The nanobody covered a surface of 2-succinyl-6-hydroxy-2,4-cyclohexadiene-1-carboxylate synthase where largely polar loops met a helical patch of aromatic, aliphatic and charged side chains. All structures and outcomes here were computed, and though plausible, they have not been checked by experiment.

Target sequence: MSNFFLPYLKSHFHGTCNGSGEQLLICLHGFGESAAHFSPLTEGLGDQFTIIALDMPLHGKTDWQENRVFEKDDLVAVVMRVLHRYEKERFSLLGYSMGGRLALCLVEKMPTRIDHLIMLAADGLKNNPWHMFVTQTGIGNKLFKYNTFHPQLFFTLLHLWRRLGLLNQSIYKFALHRMDQPEKRELVYNVWTIMRKMMPDKKRCKQLLSGYHVLTLLVFGKYDRVIPPILGTRFADGSFPCKMIVLEKGHQLISTELGFIIKKNL

Starting nanobody: EVQLVESGGGLVQPGGSLTLSCAASGFTFSNNKMAWYRQAPGKKRELVAAIGNFGSTKYMDSVKGRFTISRDNAKNSVYLQMNSLRAEDTAVYYCARLYYATGEPASWGQGTLVTVSS

The predicted pose of the binder on its target:
């Protein structure tokens, strides 16, 4: 395993390189994680792929110093720098959770360069109305910022919604865990805000995956209450070349075993 | 180019006070976590206090209640108010910019010496 930095404008992106295969696999991590999260995949995939995992803005050792949010064209530019570094014209793409949303943004922008798309418990398959309000409207984002410092109303509503049966216990516990400390609240606000433009057009993505024959593998956890498998089933509607696997796991899918499962199904 | 310039160090008697300042340039200050570290002779550099981009704070136990970290985003500056100083607070104090996610230092200033002695 090696570490590297890619300069981009005033910023620097950190990444890891594992494996020694001829093909390039670019991996995008989930919320609050880093490039290191993908290291278990090396044993199963490292002989076929050179595995490049990138730290996204506000994660790992990536240093985003632009005075603006992270945009789809920035992600494309960073991926193009990876392709140039490794002297490749094409790559396979893997996205976990939040990274799945980012991967769909890359499908929209550079479908001609993608051999395989691998989506692991991927975000971006359904629009959460609350997420849309706080990320896509100016008023919503200002209220979100205010709540980061004054969360009493948020916790009151969260408890009420659970008591009224409008919120299942797993989502309640997940939200409470993410928001119970000021540092965690800051992280949620900052990451959701910096990624606010990372909103893929799912219909457009399916058309591109079909039109460019991008082979797609979806992997979900049977017990995942955050990104349930039904979202993958709905996305895999027969309009593009797609295979779906459901594992006997929750949301946390990355393991050495997963690397071999992916290898078998590409 | 990231630059962090500390000032305000000096000689002070036990029980006295000092305010350290760190002027930052070369990055978007309001989007970055900042910290003060210190290094006493023969000791490892240790975190004293950290401040998030929204102003949330964290302190090492031995300085809690005595030291206050603050920031002024309009002046691109971070401060450390040190009260009730003790001999064990003698060290070179460093301003640091932190990686957002890991909280590890990404950039350092040159340091300012604080000496607490009678």
């Amino acid at each position: 395993m090696s570490n590297f930095f890619l300069p981009y404008l005033k910023s620097h992106f950190h990444g890891t390189c594992n494996g020694s295969g001829e093909q390039l696999l670019i991996c995008l991590h989930g919320f609050g994680e880093s490039a290191a999260h993908f290291s278990p995949l090396t044993e199963g995939l490292g002989d076929q792929f050179t595995i490049i995992a990138l730290d996204m803005p506000l994660h790992g050792k990536t240093d985003w110093q632009e005075n603006r949010v992270f945009e789809k064209d920035d992600l494309v530019a960073v991926v193009m720098r990876v392709l140039h570094r490794y002297e490749k014209e094409r790559f396979s793409l893997l996205g976990y959770s939040m990274g799945g949303r980012l991967a769909l943004c890359l499908v929209e922008k550079m479908p001609t360069r993608i051999d395989h798309l691998i989506m692991l418990a991927a975000d971006g398959l359904k629009n959460n109305p609350w997420h849309m309000f706080v990320t896509q409207t100016g008023i919503g984002n200002k209220l979100f910022k205010y709540n980061t410092f004054h969360p009493q109303l948020f916790f009151t509503l969260l408890h009420l919604w659970r008591r009224l049966g409008l919120l299942n216990q797993s989502i309640y516990k997940f939200a409470l865990h993410r928001m119970d400390q000021p540092e965690k609240r800051e992280l949620v606000y900052n990451v959701w805000t910096i990624m606010r433009k990372m909103m893929p057009d799912k219909k457009r993505c399916k058309q591109l995956l079909s039109g460019y024959h991008v082979l797609t593998l979806l992997v979900f956890g049977k017990y995942d209450r955050v990104i349930p498998p039904i979202l993958g089933t709905r996305f895999a509607d027969g309009s593009f070349p797609c295979k779906m696997i459901v594992l006997e796991k929750g949301h946390q899918l990355i393991s050495t075993e997963l690397g071999f499962i992916i290898k078998k199904n590409l | 180019e990231v630059q962090l310039v500390e000032s305000g160090g000096g000689l002070v008697q036990p029980g006295g006070s000092l305010t350290l300042s760190c002027a930052a340039s070369g990055f978007t200050f309001s989007n970055n976590k900042m910290a003060w570290y210190r290094q006493a002779p023969g000791k490892k550099r240790e975190l004293v206090a950290a401040i998030g981009n929204f102003g949330s704070t964290k302190y090492m136990d031995s300085v809690k209640g005595r030291f206050t970290i603050s920031r002024d985003n309009a002046k691109n500056s971070v401060y450390l108010q040190m009260n009730s100083l003790r001999a064990e607070d003698t060290a070179v104090y460093y301003c640091a910019r932190l990686y957002y996610a890991t909280g590890e230092p990404a950039s350092w200033g040159q340091g300012t010496l604080v000496t607490v002695s009678s």

Numbering runs sequentially along each chain and follows no antibody scheme. Each trial was compared with the incumbent, the best design up to that point.

The first trial, A101->T in CDR3, gave a predicted gain and was carried forward. Alanine had rested against the target's H59 and G60. Threonine stayed against H59 and hydrogen-bonded to the G60 backbone, which suggests that a small hydroxyl suited this loop. Elsewhere, the binder's G55 and S56 picked up contacts with target E186 and P182, while its N32 lost a hydrogen bond to target Q65.

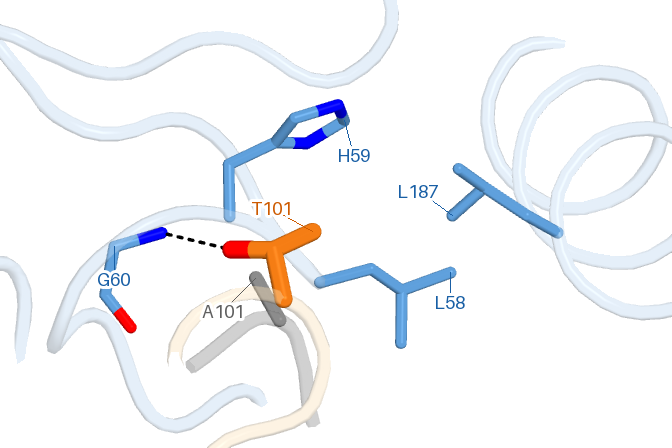
A101->T near target L58, H59, G60 and L187, with the old side chain gray, the new one orange and target residues blue. Dashes in these pictures mark polar contacts in a single prediction; a bond that most other predictions lack is treated as absent in the text.

Pairing R97->N with Y99->W in CDR3 produced a large predicted loss. The arginine had formed a salt bridge with target D63, and the tyrosine had lain against target K61. The variant could not be placed reliably on the target, so the lost charge and the larger ring both remained possible causes.

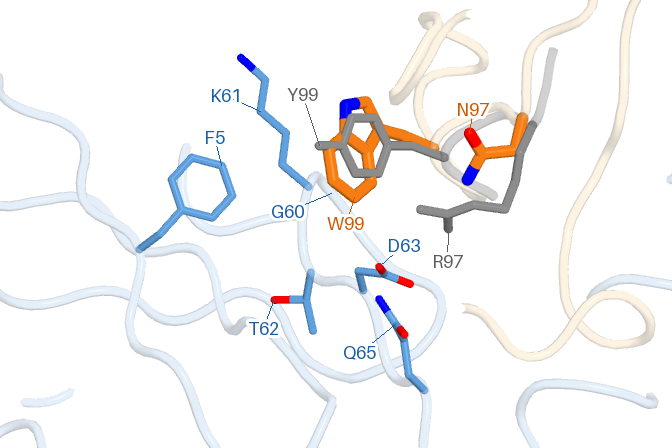
R97->N and Y99->W beside target G60, K61, T62, D63 and Q65.

F54->S in CDR2, together with E104->D in CDR3, came out far behind in the prediction. Phenylalanine had covered the target's K145, F149, E186, Y189 and N190, while glutamate had paired with target K61. No dependable binding arrangement emerged. Serine would leave much of that patch bare and aspartate would have less reach, but the trial did not separate these effects.

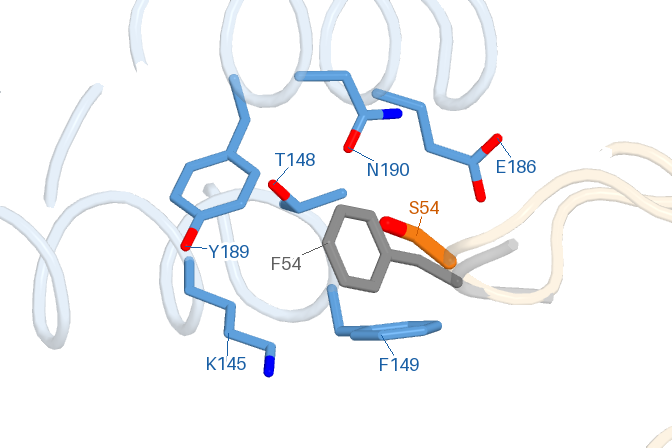
F54->S laid onto the earlier design's pose, among target K145, F149, E186 and Y189.

The CDR3 swap Y100->E was computed to be unfavorable. Like tyrosine, glutamate touched target L58 and L187 and hydrogen-bonded to N190, and a salt bridge even appeared between binder K33 and target E183. The contacts therefore did not explain the loss, although holding a charge against leucines may have carried a desolvation cost.

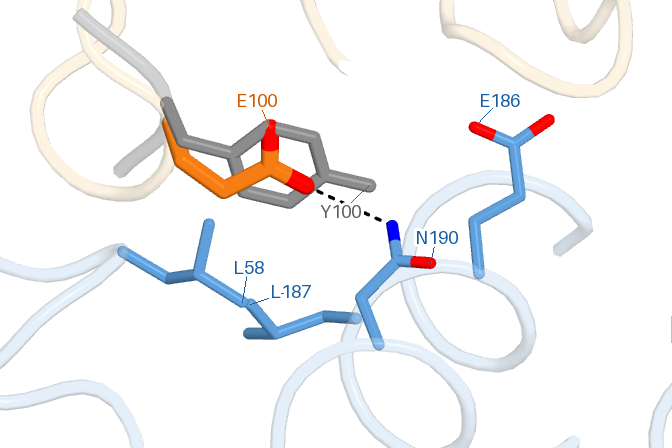
Y100->E with target L58, E186, L187 and N190.

With Y99->N alone, the nanobody was a far poorer predicted binder. The ring that had leaned on target K61 was gone, and the model no longer settled on a convincing complex. This isolated binder position 99 as important, perhaps because a flat ring can cover the hydrocarbon stem of a lysine as a short amide cannot.

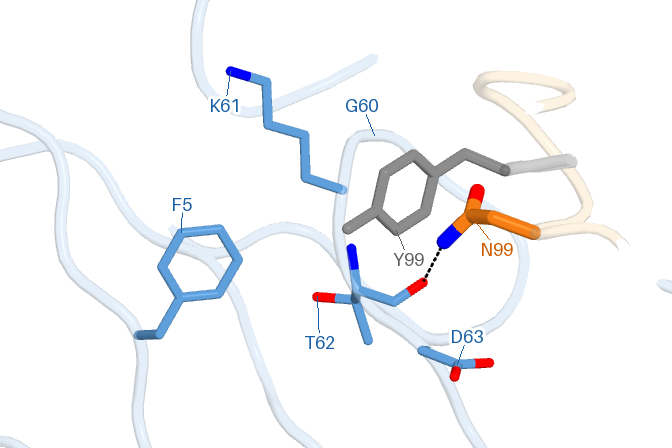
Y99->N beside target G60, K61, T62 and D63.

Next came Y99->E with E104->Y, a variant predicted to bind much more weakly. Both original residues had engaged target K61, the tyrosine by packing and the glutamate by charge. Exchanging them left the nanobody's placement uncertain, suggesting that the ring and the acid could not simply trade places.

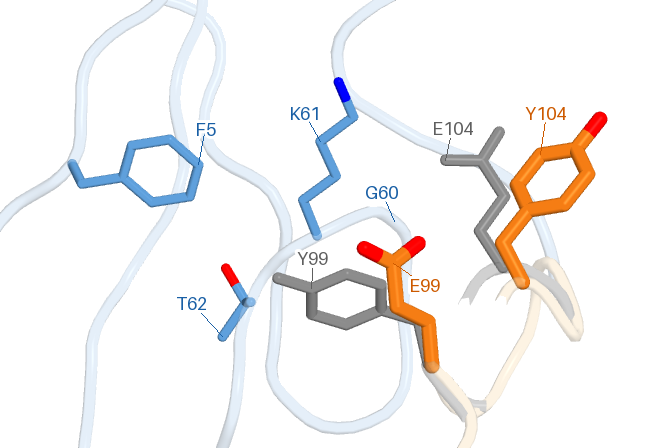
Y99->E and E104->Y near target F5, G60, K61 and T62.

T101->N came out behind the incumbent in the prediction. Asparagine still touched target H59, but it hydrogen-bonded to the backbone of target G32 in place of G60. The backbone bond from binder G55 to target E186 also disappeared. Polarity alone was apparently not enough here, and threonine's compact shape may have matched the loop better.

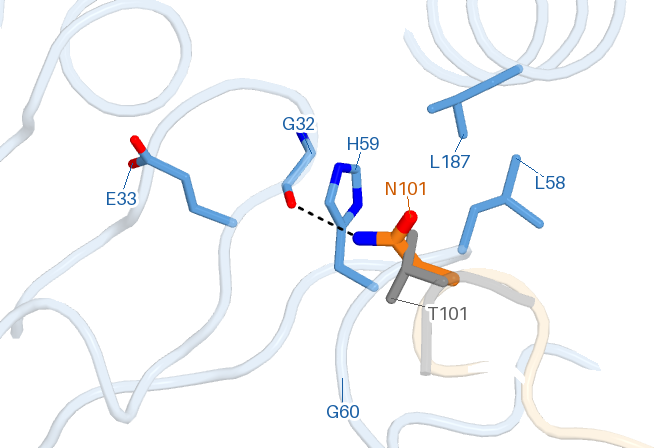
T101->N among target G32, E33, H59 and G60.

In CDR2, G52->Y and N53->H together gave a predicted loss. Glycine had only grazed target E186, whereas tyrosine lay against E183 and E186 and hydrogen-bonded to E183. Histidine preserved asparagine's bond to target N190. However, binder G55 lost its bond to target E186, and binder S56 left target P182, so the added bulk may have displaced the rest of the loop.

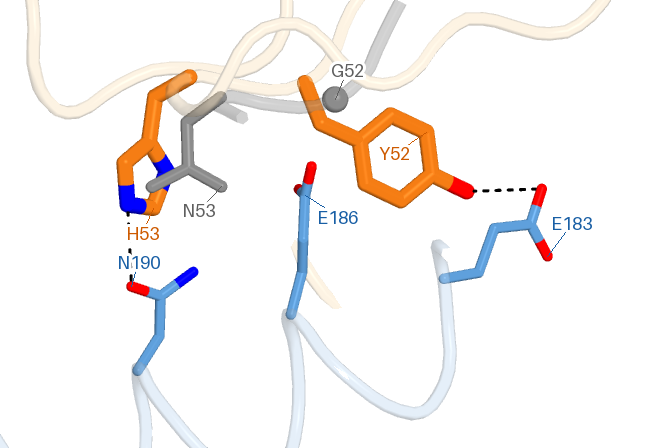
G52->Y and N53->H facing target E183, E186 and N190.

The combination of F54->I and Y100->S was computed to be favorable and became the incumbent. Isoleucine covered most of phenylalanine's patch, adding target T148, dropping N190 and keeping the backbone bond to E186. Serine retained only the contact with target L58, and binder S56 newly pressed against target E186. Neither swap could be credited alone, but the modelled interface evidently managed without either aromatic ring.

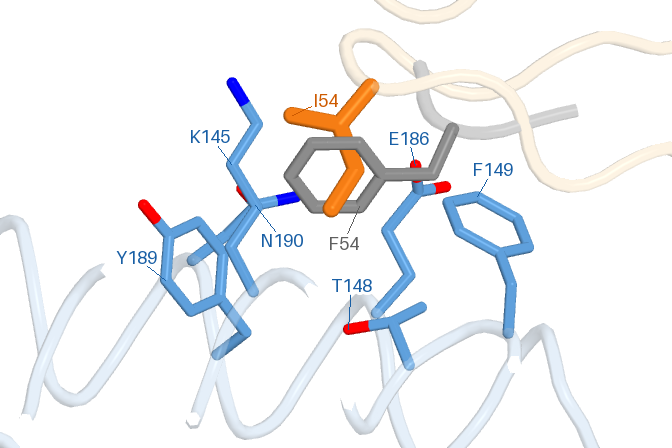
F54->I against target K145, T148, F149, E186, Y189 and N190.

N31->Q in CDR1 left the prediction essentially unchanged, and the incumbent stayed. Asparagine's hydrogen bond to the backbone of target E66 gave way to glutamine resting against N67. New contacts from binder T28 to target N67 and from binder N53 to target E186 brought no clear net benefit.

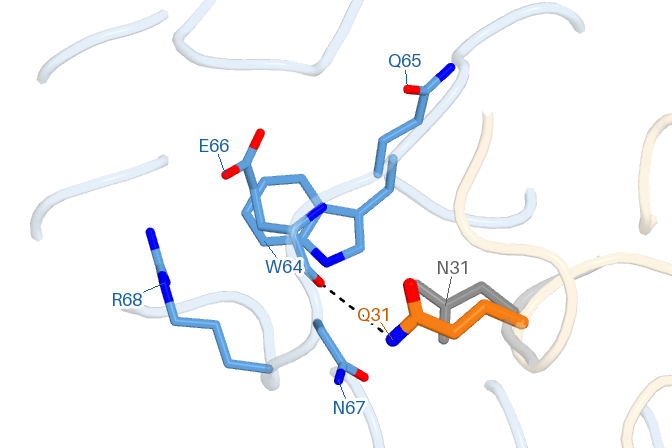
N31->Q alongside target Q65, E66 and N67.

A trial joining F27->H in CDR1 with Y99->D was computed to be strongly unfavorable. Phenylalanine had made only glancing contact with target Q65, while tyrosine had sat against target K61. No trustworthy complex was obtained. The earlier single swap at position 99 made the missing tyrosine the likelier cause, though the histidine could have contributed.

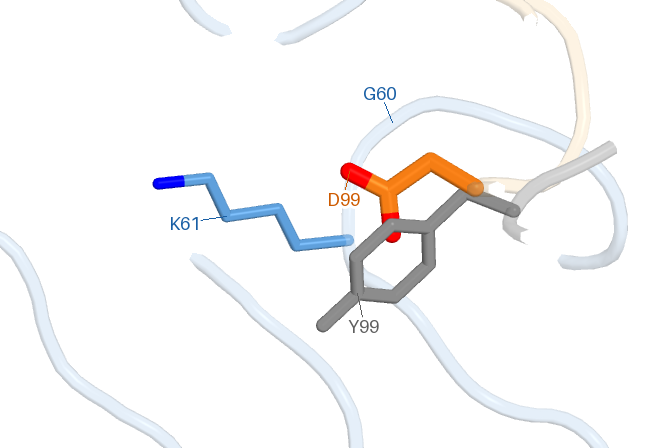
Y99->D next to target G60 and K61.

Reversing a CDR3 charge with R97->E brought a large predicted loss. Where arginine had formed a salt bridge with target D63, glutamate put a negative charge close to that same acid. Binder N53 gained a backbone bond to target E186 as binder G55 lost its own, but the change from attraction to repulsion was the most plausible explanation.

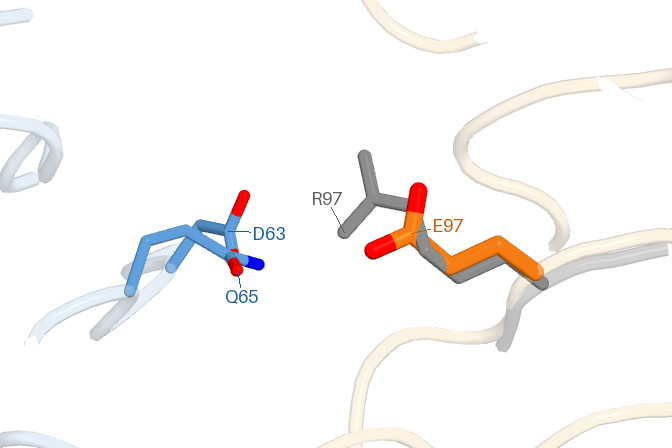
R97->E opposite target D63 and Q65.

With T28->I in CDR1 and I54->L in CDR2, the nanobody was predicted to bind more tightly, and both swaps were kept. Threonine had touched target Q65 and bonded to its backbone. Isoleucine bonded to Q65 through its own backbone and spread across Q65, E66 and N67, although binder N31 lost its bond to target E66. At position 54, leucine held the same target patch apart from T148, and nearby binder S56 reached target E183. Broader loop coverage, a better fit on the helices or both could have been responsible.

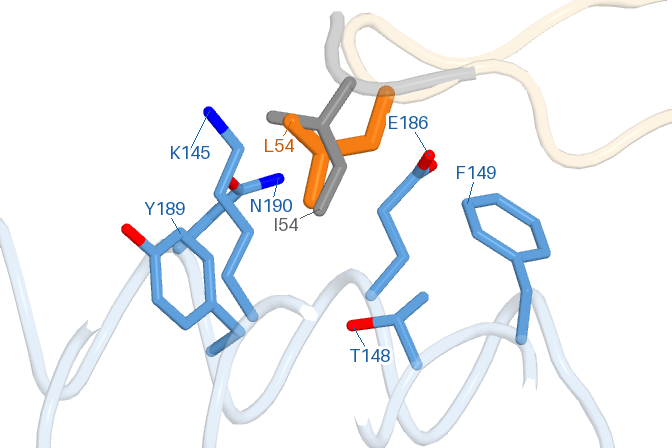
I54->L amid target K145, T148, F149, E186 and Y189.

G52->Y combined with Y99->Q came out far behind in the prediction. Glycine had scarcely reached target E186, and the tyrosine at position 99 had rested on target K61. The variant's position on the target was too uncertain to reveal new contacts. Removing the ring at 99 may have been enough for the loss, with bulk at 52 possibly adding to it.

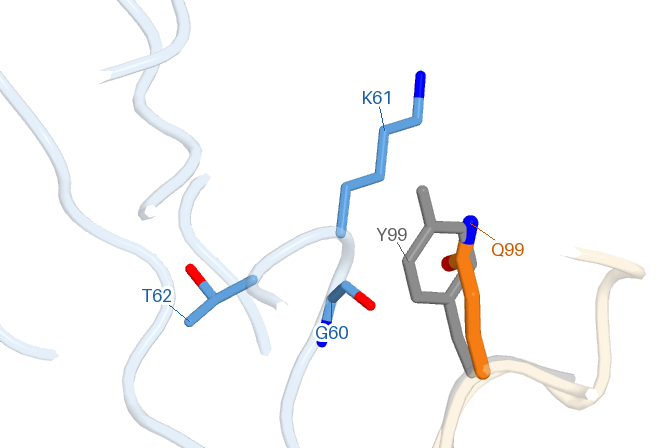
Y99->Q near target G60, K61 and T62.

The CDR1 swaps F27->S and N32->S made a poorer predicted binder. Both original residues had merely brushed the target. S27 formed a hydrogen bond to the backbone of target Q65, S32 made no lasting contact, and binder I28 lost its bond to target Q65 along with its hold on E66 and N67. One or both original side chains may have helped to shape CDR1.

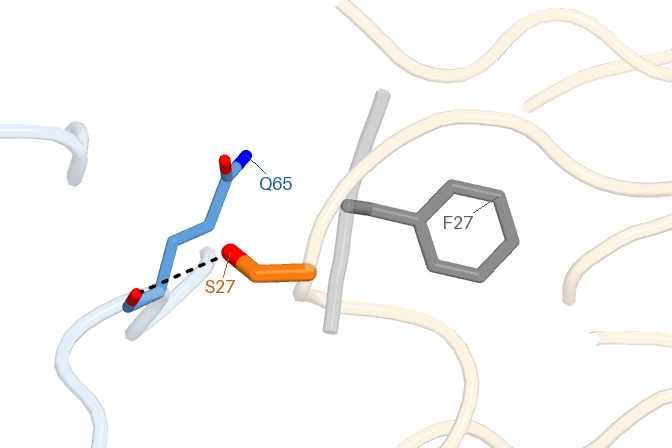
F27->S beside target Q65.

A variant carrying G52->R and Y99->M was predicted to bind much more weakly. Arginine replaced the glycine at the edge of target E186, and methionine replaced the ring on target K61, but no reliable complex resulted. A flexible hydrophobic chain may have been a poor stand-in for tyrosine, though crowding by the arginine could not be excluded.

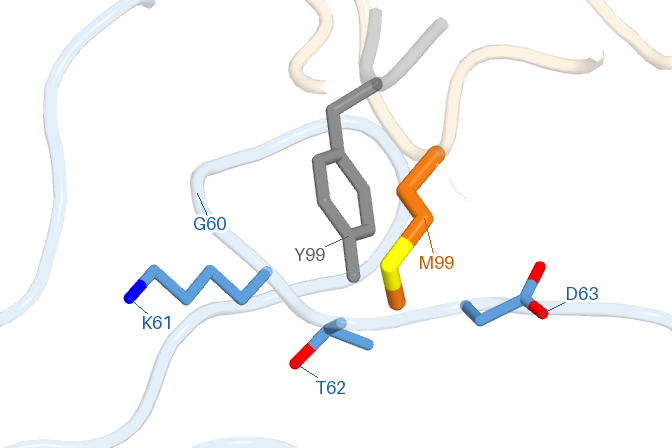
Y99->M alongside target G60, K61, T62 and D63.

The best design overall was the incumbent from the thirteenth trial, which differed from the start by T28->I, F54->L, Y100->S and A101->T. It was a far better predicted binder than the starting nanobody, and its interface was modelled with confidence.

Final nanobody: EVQLVESGGGLVQPGGSLTLSCAASGFIFSNNKMAWYRQAPGKKRELVAAIGNLGSTKYMDSVKGRFTISRDNAKNSVYLQMNSLRAEDTAVYYCARLYSTTGEPASWGQGTLVTVSS

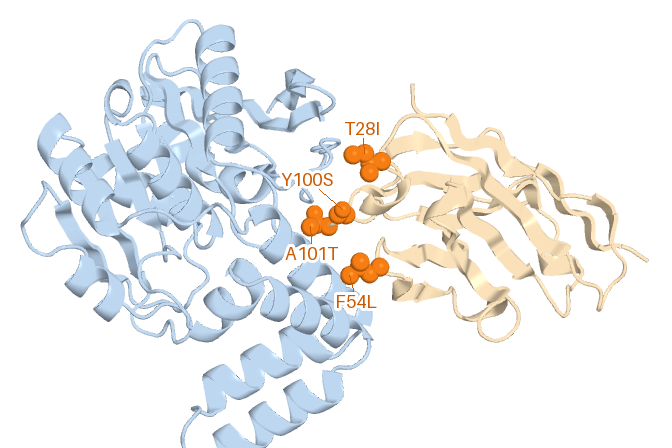
The whole final complex, with the target pale blue, the binder pale orange and the side chains that differ from the start as orange spheres.

On the target's loops, the predictions favored a CDR3 with arginine at 97 to pair with target D63, tyrosine at 99 to lie against target K61, and a compact threonine at 101 to bond to the backbone of target G60. On the helices, they favored a sizeable hydrophobic residue at binder position 54, leucine in the best design, covering target K145, F149, E186 and Y189. Around it, binder N53 bonded to target N190, and the small G55 and S56 bonded to target E186. Isoleucine at binder position 28, across target Q65 to N67, and serine at 100, against target L58, also belonged to the best design, though neither was tested alone.

The predictions weighed most heavily against an acid at binder position 97 and against replacing Y99, since every variant lacking that tyrosine fell far behind. They also disfavored glutamate at 100 and asparagine at 101. On the weaker evidence of paired swaps, they argued against bulk at 52, serine at 54, changes to E104, and trimming F27 and N32 together.